# Reading an antibody interface on a four-helix bundle

The target is a four-helix bundle protein from a Kofleriaceae bacterium, possibly one domain of a longer chain. Its site brings together both ends of the sequence and the neighbouring helices, mixing hydrophobic patches with arginines.

Target sequence: MAFDALELSIDLITDLADVEAAVRLRRKKLADEIARSADSIALNLGEGRHRIGRDRGHHYRIAAGSAGELTTALRIACGRKLITRARYAVVDAKLDRIRAMLWRLTR

Starting antibody Fv: VH: QVQLVQSGAEVKKPGSSVKVSCKASGYTLTDVIIEWVRQAPGQGLEWMGIIDPLLGRKDYNQRFKGRVTITADESTSTAYMELSSLRSEDTAVYYCAREKFTYGTYERLWGQGTLVTVSS VL: DIVMTQTPLSLSVTPGQPASISCRSSQSVSYDDVMNMLHWYLQKPGQSPQLLIYEASYRDSGVPDRFSGSGSGTDFTLKISRVEAEDVGVYYCMQDLQYPATFGQGTKLEIK

Modelled complex:
Amino acid sequence: MAFDALELSIDLITDLADVEAAVRLRRKKLADEIARSADSIALNLGEGRHRIGRDRGHHYRIAAGSAGELTTALRIACGRKLITRARYAVVDAKLDRIRAMLWRLTR
Amino acid sequence: QVQLVQSGAEVKKPGSSVKVSCKASGYTLTDVIIEWVRQAPGQGLEWMGIIDPLLGRKDYNQRFKGRVTITADESTSTAYMELSSLRSEDTAVYYCAREKFTYGTYERLWGQGTLVTVSS
Amino acid sequence: DIVMTQTPLSLSVTPGQPASISCRSSQSVSYDDVMNMLHWYLQKPGQSPQLLIYEASYRDSGVPDRFSGSGSGTDFTLKISRVEAEDVGVYYCMQDLQYPATFGQGTKLEIK
Repeated sequence: MAFDALELSIDLITDLADVEAAVRLRRKKLADEIARSADSIALNLGEGRHRIGRDRGHHYRIAAGSAGELTTALRIACGRKLITRARYAVVDAKLDRIRAMLWRLTR
Repeated sequence: QVQLVQSGAEVKKPGSSVKVSCKASGYTLTDVIIEWVRQAPGQGLEWMGIIDPLLGRKDYNQRFKGRVTITADESTSTAYMELSSLRSEDTAVYYCAREKFTYGTYERLWGQGTLVTVSS
Repeated sequence: DIVMTQTPLSLSVTPGQPASISCRSSQSVSYDDVMNMLHWYLQKPGQSPQLLIYEASYRDSGVPDRFSGSGSGTDFTLKISRVEAEDVGVYYCMQDLQYPATFGQGTKLEIK
């Protein structure tokens, strides 16, 4: 498949497992936000695919908002030194692809 | 500023292989998706395949099944397309193209093309 | 494979007159009915193809506003409101919703 934002968002959840674990050791609420935001991207992309008409666009905009929240949560985790800058850069590269895909889906 | 520079023209014998390079100067390959497209003389455009270096994903046009290999070398910011078992019908200009999209932008840029001539 | 069919295959246009090129796909090239994975390229004589219109209707940076794209699903149109000498070349539509990405046959535009 040439363009599949849902599949990429699920791949990101897998990549975030170690990040969530590391953050949870010292900041449980932030780890919960990382997990919730990442899940919300995938769930809303999945929901939008099964909707018809304008509800589809609504769910894609929710996914885009969740991508922004996840970005912020990861930047907080990096800034508080709960993850390394190197680890942040690796996961953010994939998240940046997701942000760009969601931009194309929601404009 | 990203630019795509391809290797020079080649003349090849039938049955041999050719490997065309495509260098993305200015940025890392993980920022882009690289596609390969060819154009036989006087003909239209034909998509050959794609590589996504960030994800390590590749896809090939089944018309070239088994003859095309697309790779990327992150350390040199260079993608490669190798076409084996060359035939006279493979005479074409070979293009690389990159797709880059970041939030708020969509860009697609083509290399200058590489003429590959297959003759006895 | 998704077959892309362009009409006409060639155009000869007096400068200043409009031109219209049709592209039809054998199946929908819309991602979830919200994004058309259909793009238009111009290949000027002796040059690499260059992007004109992406996702059916968005002009690439630097493309003059006399170029416009429209359509959705399976039927797409590129319009040039006033053809200029620099618009000479071959126009291709292309879909990348599914691999292999596929091009139309091309429409050659010439000036009368």

All structures here are computed, and every verdict on binding comes from a prediction about the interface, not a measurement. Antibody residues are marked HC (heavy chain) or LC (light chain) and numbered sequentially along each chain; unmarked residues belong to the target. Each round starts from, and is compared with, the best design so far, called the working design.

## The light-chain loops and their neighbours

Q: LC M35 rests against F3 and R104. What does LC M35->L do?

A: It is predicted to be helpful and enters the working design. Leucine keeps the same partners, so the contacts do not explain the gain, though its lower flexibility may contribute.

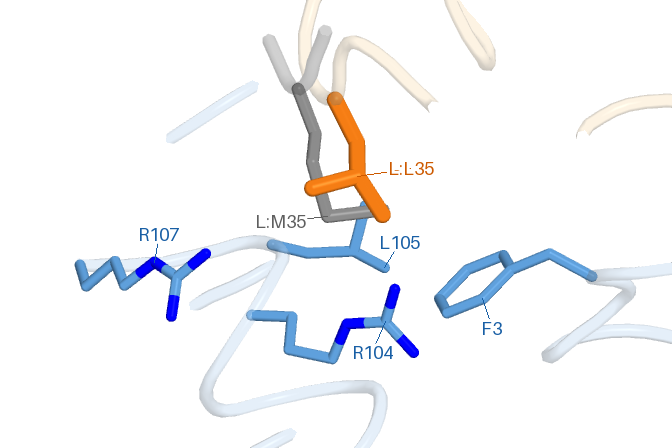
LC M35->L beside F3 and R104, with the old side chain gray, the new one orange and the target blue. Here and below, any dashes link polar atoms that lie close in one sampled model; the text goes by what most predictions agree on, which may be fewer bonds.

Q: HC D31 sits near the like-charged D96, LC D32 forms a salt bridge with R49 and hydrogen bonds with R56 and Y60, and LC D96 grazes A2. What follows from HC D31->T, LC D32->F and LC D96->A?

A: The set is predicted to be helpful, and all three are kept. LC F32 lies against L45, R49, Y60 and L105, LC A96 bonds backbone to backbone with M1, and HC T31 has no steady partner. Added burial or relieved repulsion could be responsible.

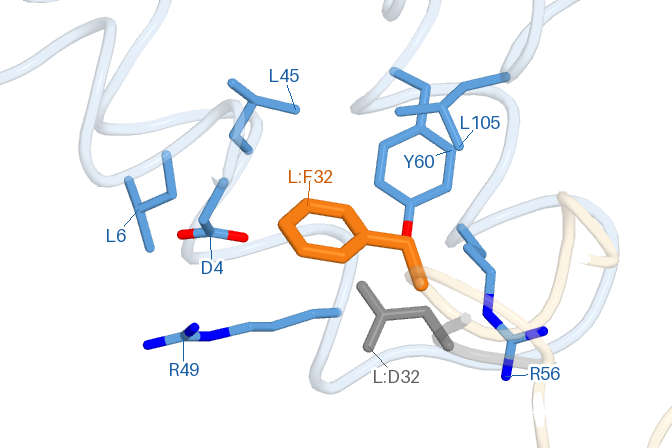
LC D32->F among L45, R49, Y60 and L105.

## Around R97 and the target's C-terminus

Q: HC D52 forms a salt bridge with R97, as LC E55 does with R104 and R107. How do HC D52->V and LC E55->Y fare?

A: The pair is predicted to be very harmful and is dropped. No reliable binding arrangement emerges, plausibly because these arginines lose their acidic partners.

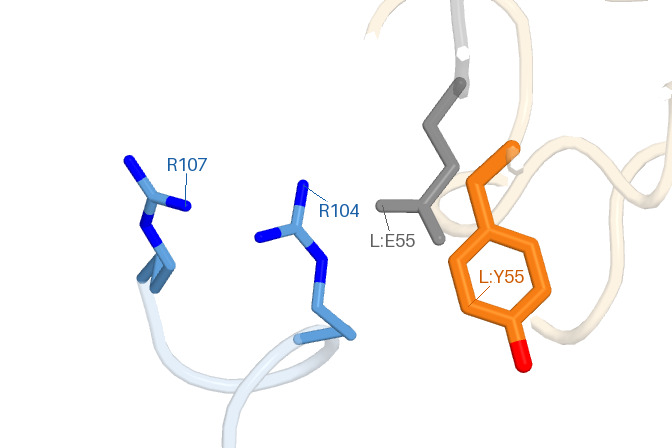
LC E55->Y beside R104 and R107.

Q: HC I33 leans on R97, HC D52 pairs with its charge, and LC Q98 has no lasting contact. What about HC I33->M, HC D52->Q and LC Q98->D?

A: The working design stays, as this combination is predicted to be severely harmful. The complex cannot be modelled with confidence. Losing the acid at HC 52 is again a suspect, although it is never tested alone.

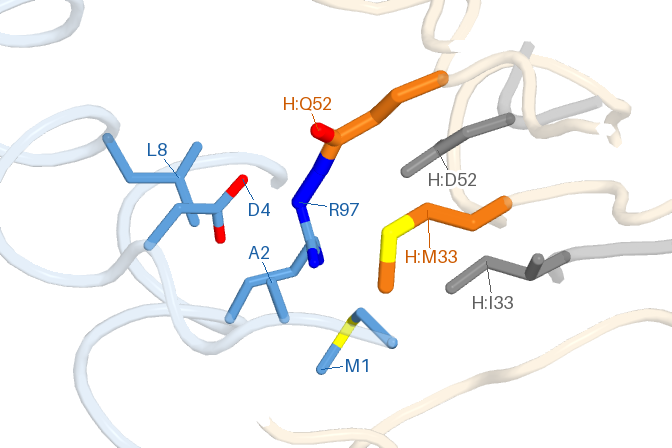
HC D52->Q and HC I33->M near A2, L8 and R97.

Q: LC Y58 lies against R107 and hydrogen-bonds to it. Does LC Y58->W matter?

A: It is predicted to be harmless, with no clear gain, and is not adopted. Tryptophan keeps the packing without the hydrogen bond, suggesting that an aromatic face is enough here.

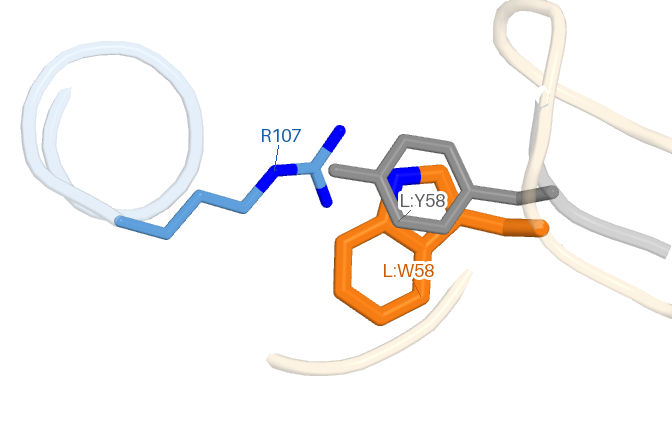
LC Y58->W beside R107.

## Where the target's two ends meet

Q: HC L54 covers A93 and R97, and HC R57 hydrogen-bonds to the A2 backbone. LC Y31 bonds to the A5 backbone while touching M101 and L105. What comes of HC L54->I, HC R57->Y and LC Y31->G?

A: Predicted to be very harmful, the set is discarded, and its placement on the target is uncertain. Glycine removes a ring that spans both ends of the target, but either heavy-chain change could also be costly.

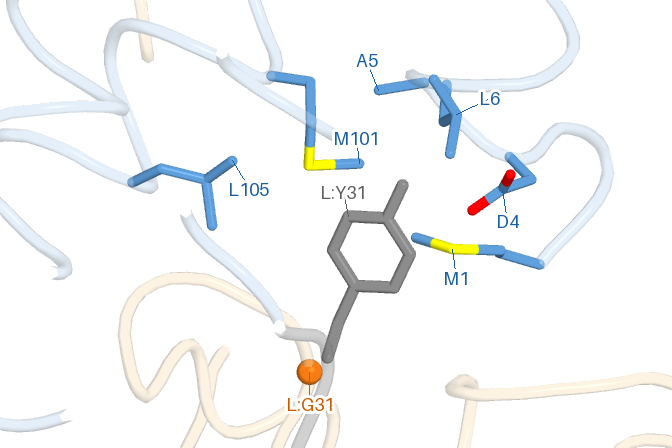
LC Y31->G near A5, M101 and L105, laid onto the earlier design's pose.

Q: HC Y106 brushes R104, LC L35 presses on it, and LC M37 touches M1. Where do HC Y106->E, LC L35->V and LC M37->V lead?

A: This round is predicted to be strongly harmful, and nothing is kept. There is no trustworthy complex to inspect; the shorter valines may fail to reach their partners.

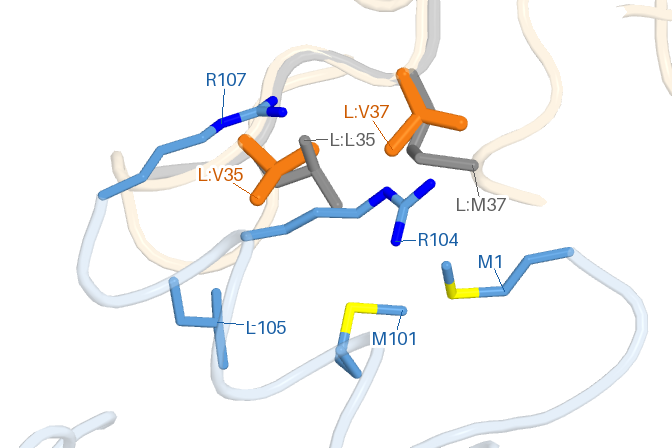
LC L35->V and LC M37->V near M1 and R104, overlaid on the earlier pose.

Q: HC G104 just reaches W103, while LC F32 contacts L45, R49, Y60 and L105. What happens with HC G104->P and LC F32->D?

A: Together they are predicted to be neutral, so the working design stands. Proline settles against W103, and aspartate regains the R49 salt bridge, while heavy-chain contacts with A2, F3 and M101 are lost. LC 32 may accept either charge pairing or aromatic packing, unless proline masks a cost.

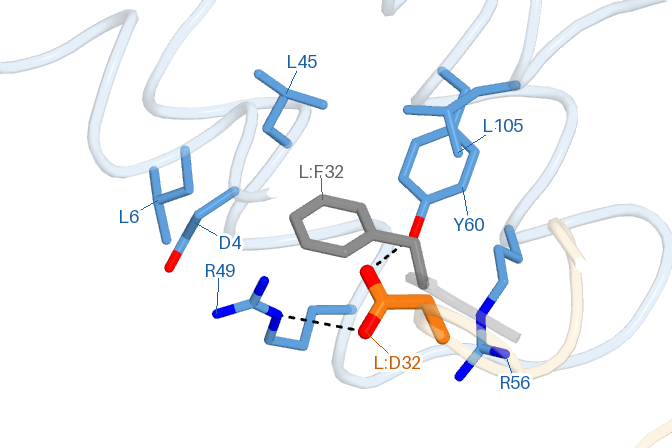
LC F32->D among R49, R56 and Y60.

## The helix faces

Q: HC L54 lies on A93 and R97, HC L55 on F3, and LC M37 on M1. What is the effect of HC L54->Q, HC L55->I and LC M37->L?

A: The trio is predicted to be very harmful and is set aside, with no dependable fit to the target. Added polarity or altered branching may disturb these hydrophobic contacts.

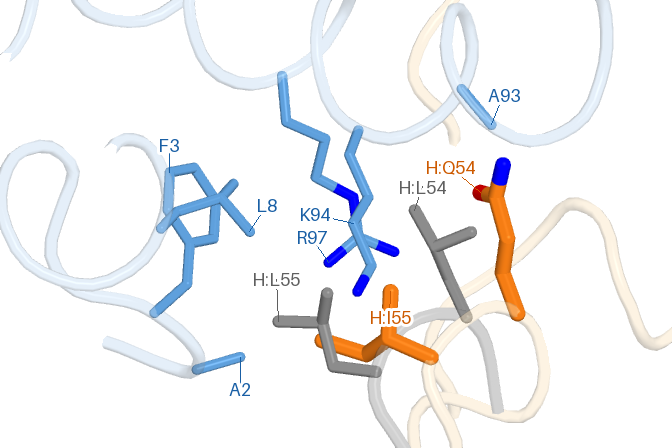
HC L55->I and HC L54->Q near F3, A93 and R97, placed on the earlier pose.

Q: HC I33 meets R97, HC T102 skims D96, A100 and R104, and LC L35 meets R104. How about HC I33->D, HC T102->R and LC L35->R?

A: None is retained, since the combination is predicted to be severely harmful. The binding geometry is unresolved. The new arginines may repel R104, and charges replace hydrophobic side chains that provided packing.

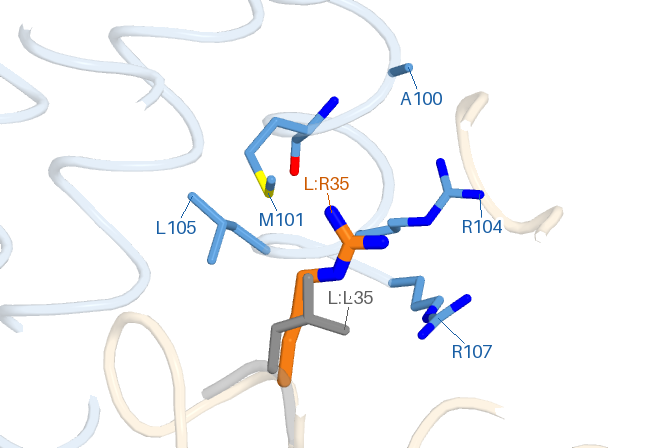
LC L35->R near R104, L105 and R107, superimposed on the earlier pose.

Q: HC Y106 lightly touches R104, and LC D33 lies against R56 in a salt bridge. What do HC Y106->F and LC D33->G bring?

A: They are predicted to be helpful as a pair, and both join the working design. HC F106 now rests on R104, and LC G33 hydrogen-bonds to R56 through its backbone. HC E99 gains a salt bridge with R104 and the HC T30 backbone bonds to R97, though HC T105 loses its bond to R104. Closer fit around these arginines may outweigh the lost R56 salt bridge.

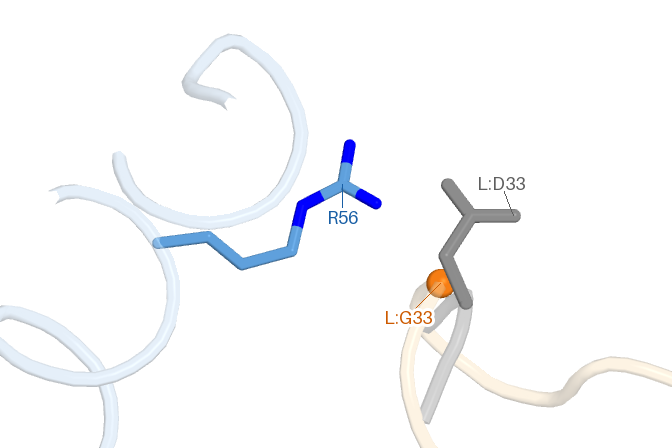
LC D33->G beside R56.

## The loops around the target's N-terminus

Q: HC L54 contacts A93 and R97, HC R57 bonds to the A2 backbone, and HC G104 grazes W103. What results from HC L54->Y, HC R57->L and HC G104->I?

A: The set is predicted to be very harmful and is left behind. No convincing complex forms in the model. Crowding by the larger residues and loss of the arginine are both possible causes.

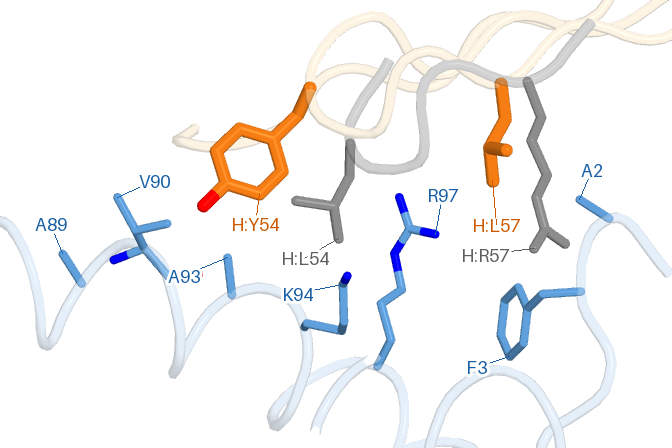
HC L54->Y and HC R57->L near A2, A93 and R97, laid over the earlier pose.

Q: HC T31 scarcely reaches R97, while HC F101 nestles among M1, F3, R97, M101 and R104. What of HC T31->N and HC F101->R?

A: Predicted to be strongly harmful, the pair is dropped. HC N31 stays peripheral, while HC R101 keeps only the R97 packing and brings positive charge near R97 and R104. Repulsion and lost burial are likely explanations.

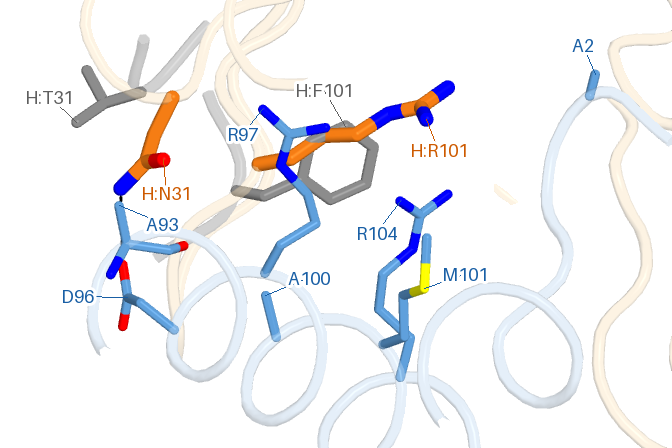
HC F101->R and HC T31->N near R97, M101 and R104.

Q: With HC F101 in that same pocket, what does HC F101->Y do alone?

A: It is predicted to be very harmful, so phenylalanine stays. Tyrosine holds on to F3 and R104 but loses M1, R97 and M101. The pocket apparently has no comfortable place for a hydroxyl.

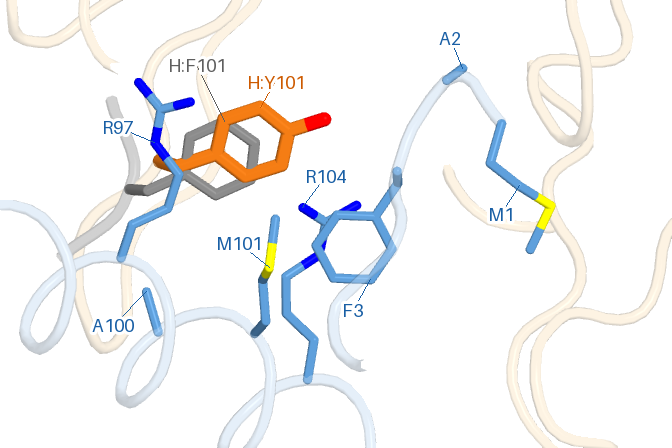
HC F101->Y among M1, F3, R97, M101 and R104.

Q: HC R57 donates a hydrogen bond to the A2 backbone. How does HC R57->I turn out?

A: This single change is predicted to be severely harmful and is rejected. The antibody can no longer be placed with confidence, which suggests that a branched hydrophobic residue suits this position poorly. Losing the arginine may also have hurt the rounds that put tyrosine or leucine here.

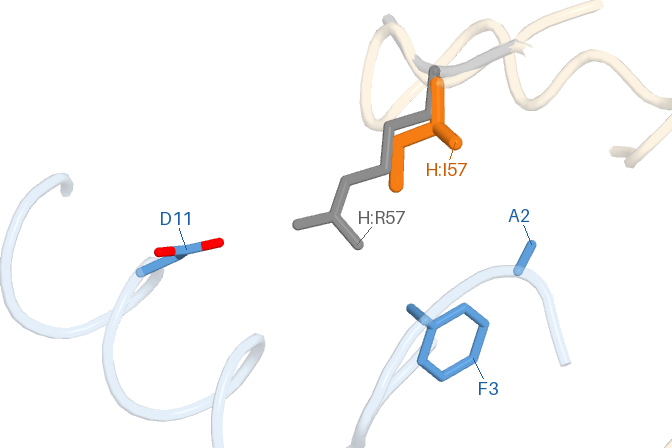
HC R57->I near A2, F3 and D11, overlaid on the earlier pose.

Q: HC R57 bonds to A2, and LC F32 touches D4, A5, L6, L45, R49 and Y60. What follows from HC R57->K and LC F32->Y?

A: The pair is predicted to be helpful and is carried forward. LC Y32 keeps most of the packing and adds hydrogen bonds to D4 and the L6 backbone, a plausible but unisolated source of the gain. HC K57 only brushes A2, so positive charge or a long polar side chain may matter more there than the hydrogen bond.

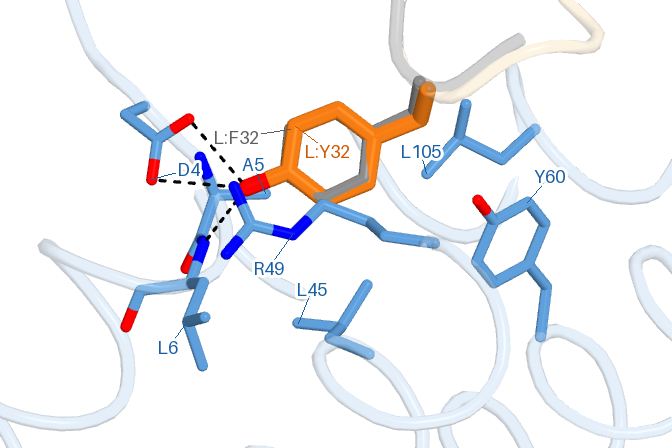
LC F32->Y among D4, L6, R49 and Y60.

## The whole interface

This last working design is the best overall, and is predicted to bind far better than the start. It carries HC D31->T, HC R57->K, HC Y106->F, LC D32->Y, LC D33->G, LC M35->L and LC D96->A.

Final design: VH: QVQLVQSGAEVKKPGSSVKVSCKASGYTLTTVIIEWVRQAPGQGLEWMGIIDPLLGKKDYNQRFKGRVTITADESTSTAYMELSSLRSEDTAVYYCAREKFTYGTFERLWGQGTLVTVSS VL: DIVMTQTPLSLSVTPGQPASISCRSSQSVSYYGVLNMLHWYLQKPGQSPQLLIYEASYRDSGVPDRFSGSGSGTDFTLKISRVEAEDVGVYYCMQALQYPATFGQGTKLEIK

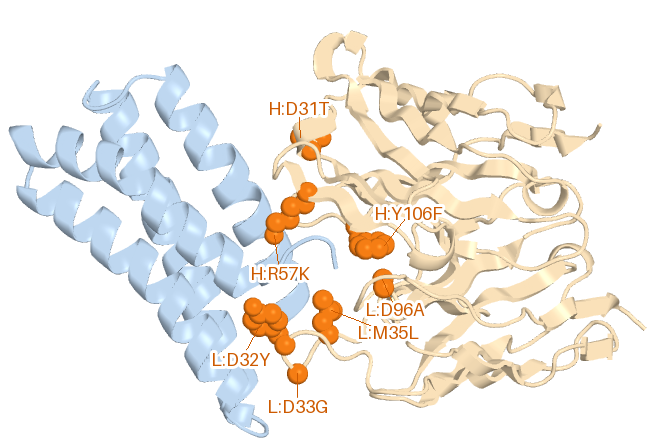
The whole final complex, with the target pale blue, the antibody pale orange and side chains that differ from the start as orange spheres.

The predictions favor a hydrophobic centre with acids facing the target's arginines. Phenylalanine at HC 101 fills the pocket between the target's ends, while HC D52 pairs with R97, HC E99 with R104, and LC E55 with R104 and R107. Around them, they favor leucine at LC 35, an aromatic ring at LC 58, and lysine or arginine at HC 57. Grouped changes give less direct support for tyrosines at LC 31 and LC 32, phenylalanine at HC 106, and keeping HC I33, HC L54, HC L55 and LC M37.

They disfavor a hydroxyl or positive charge at HC 101, hydrophobic replacements at HC 57, and combinations that remove the acids facing R97, R104 and R107, add arginines beside them, or shorten the side chains packed around M1 and R104.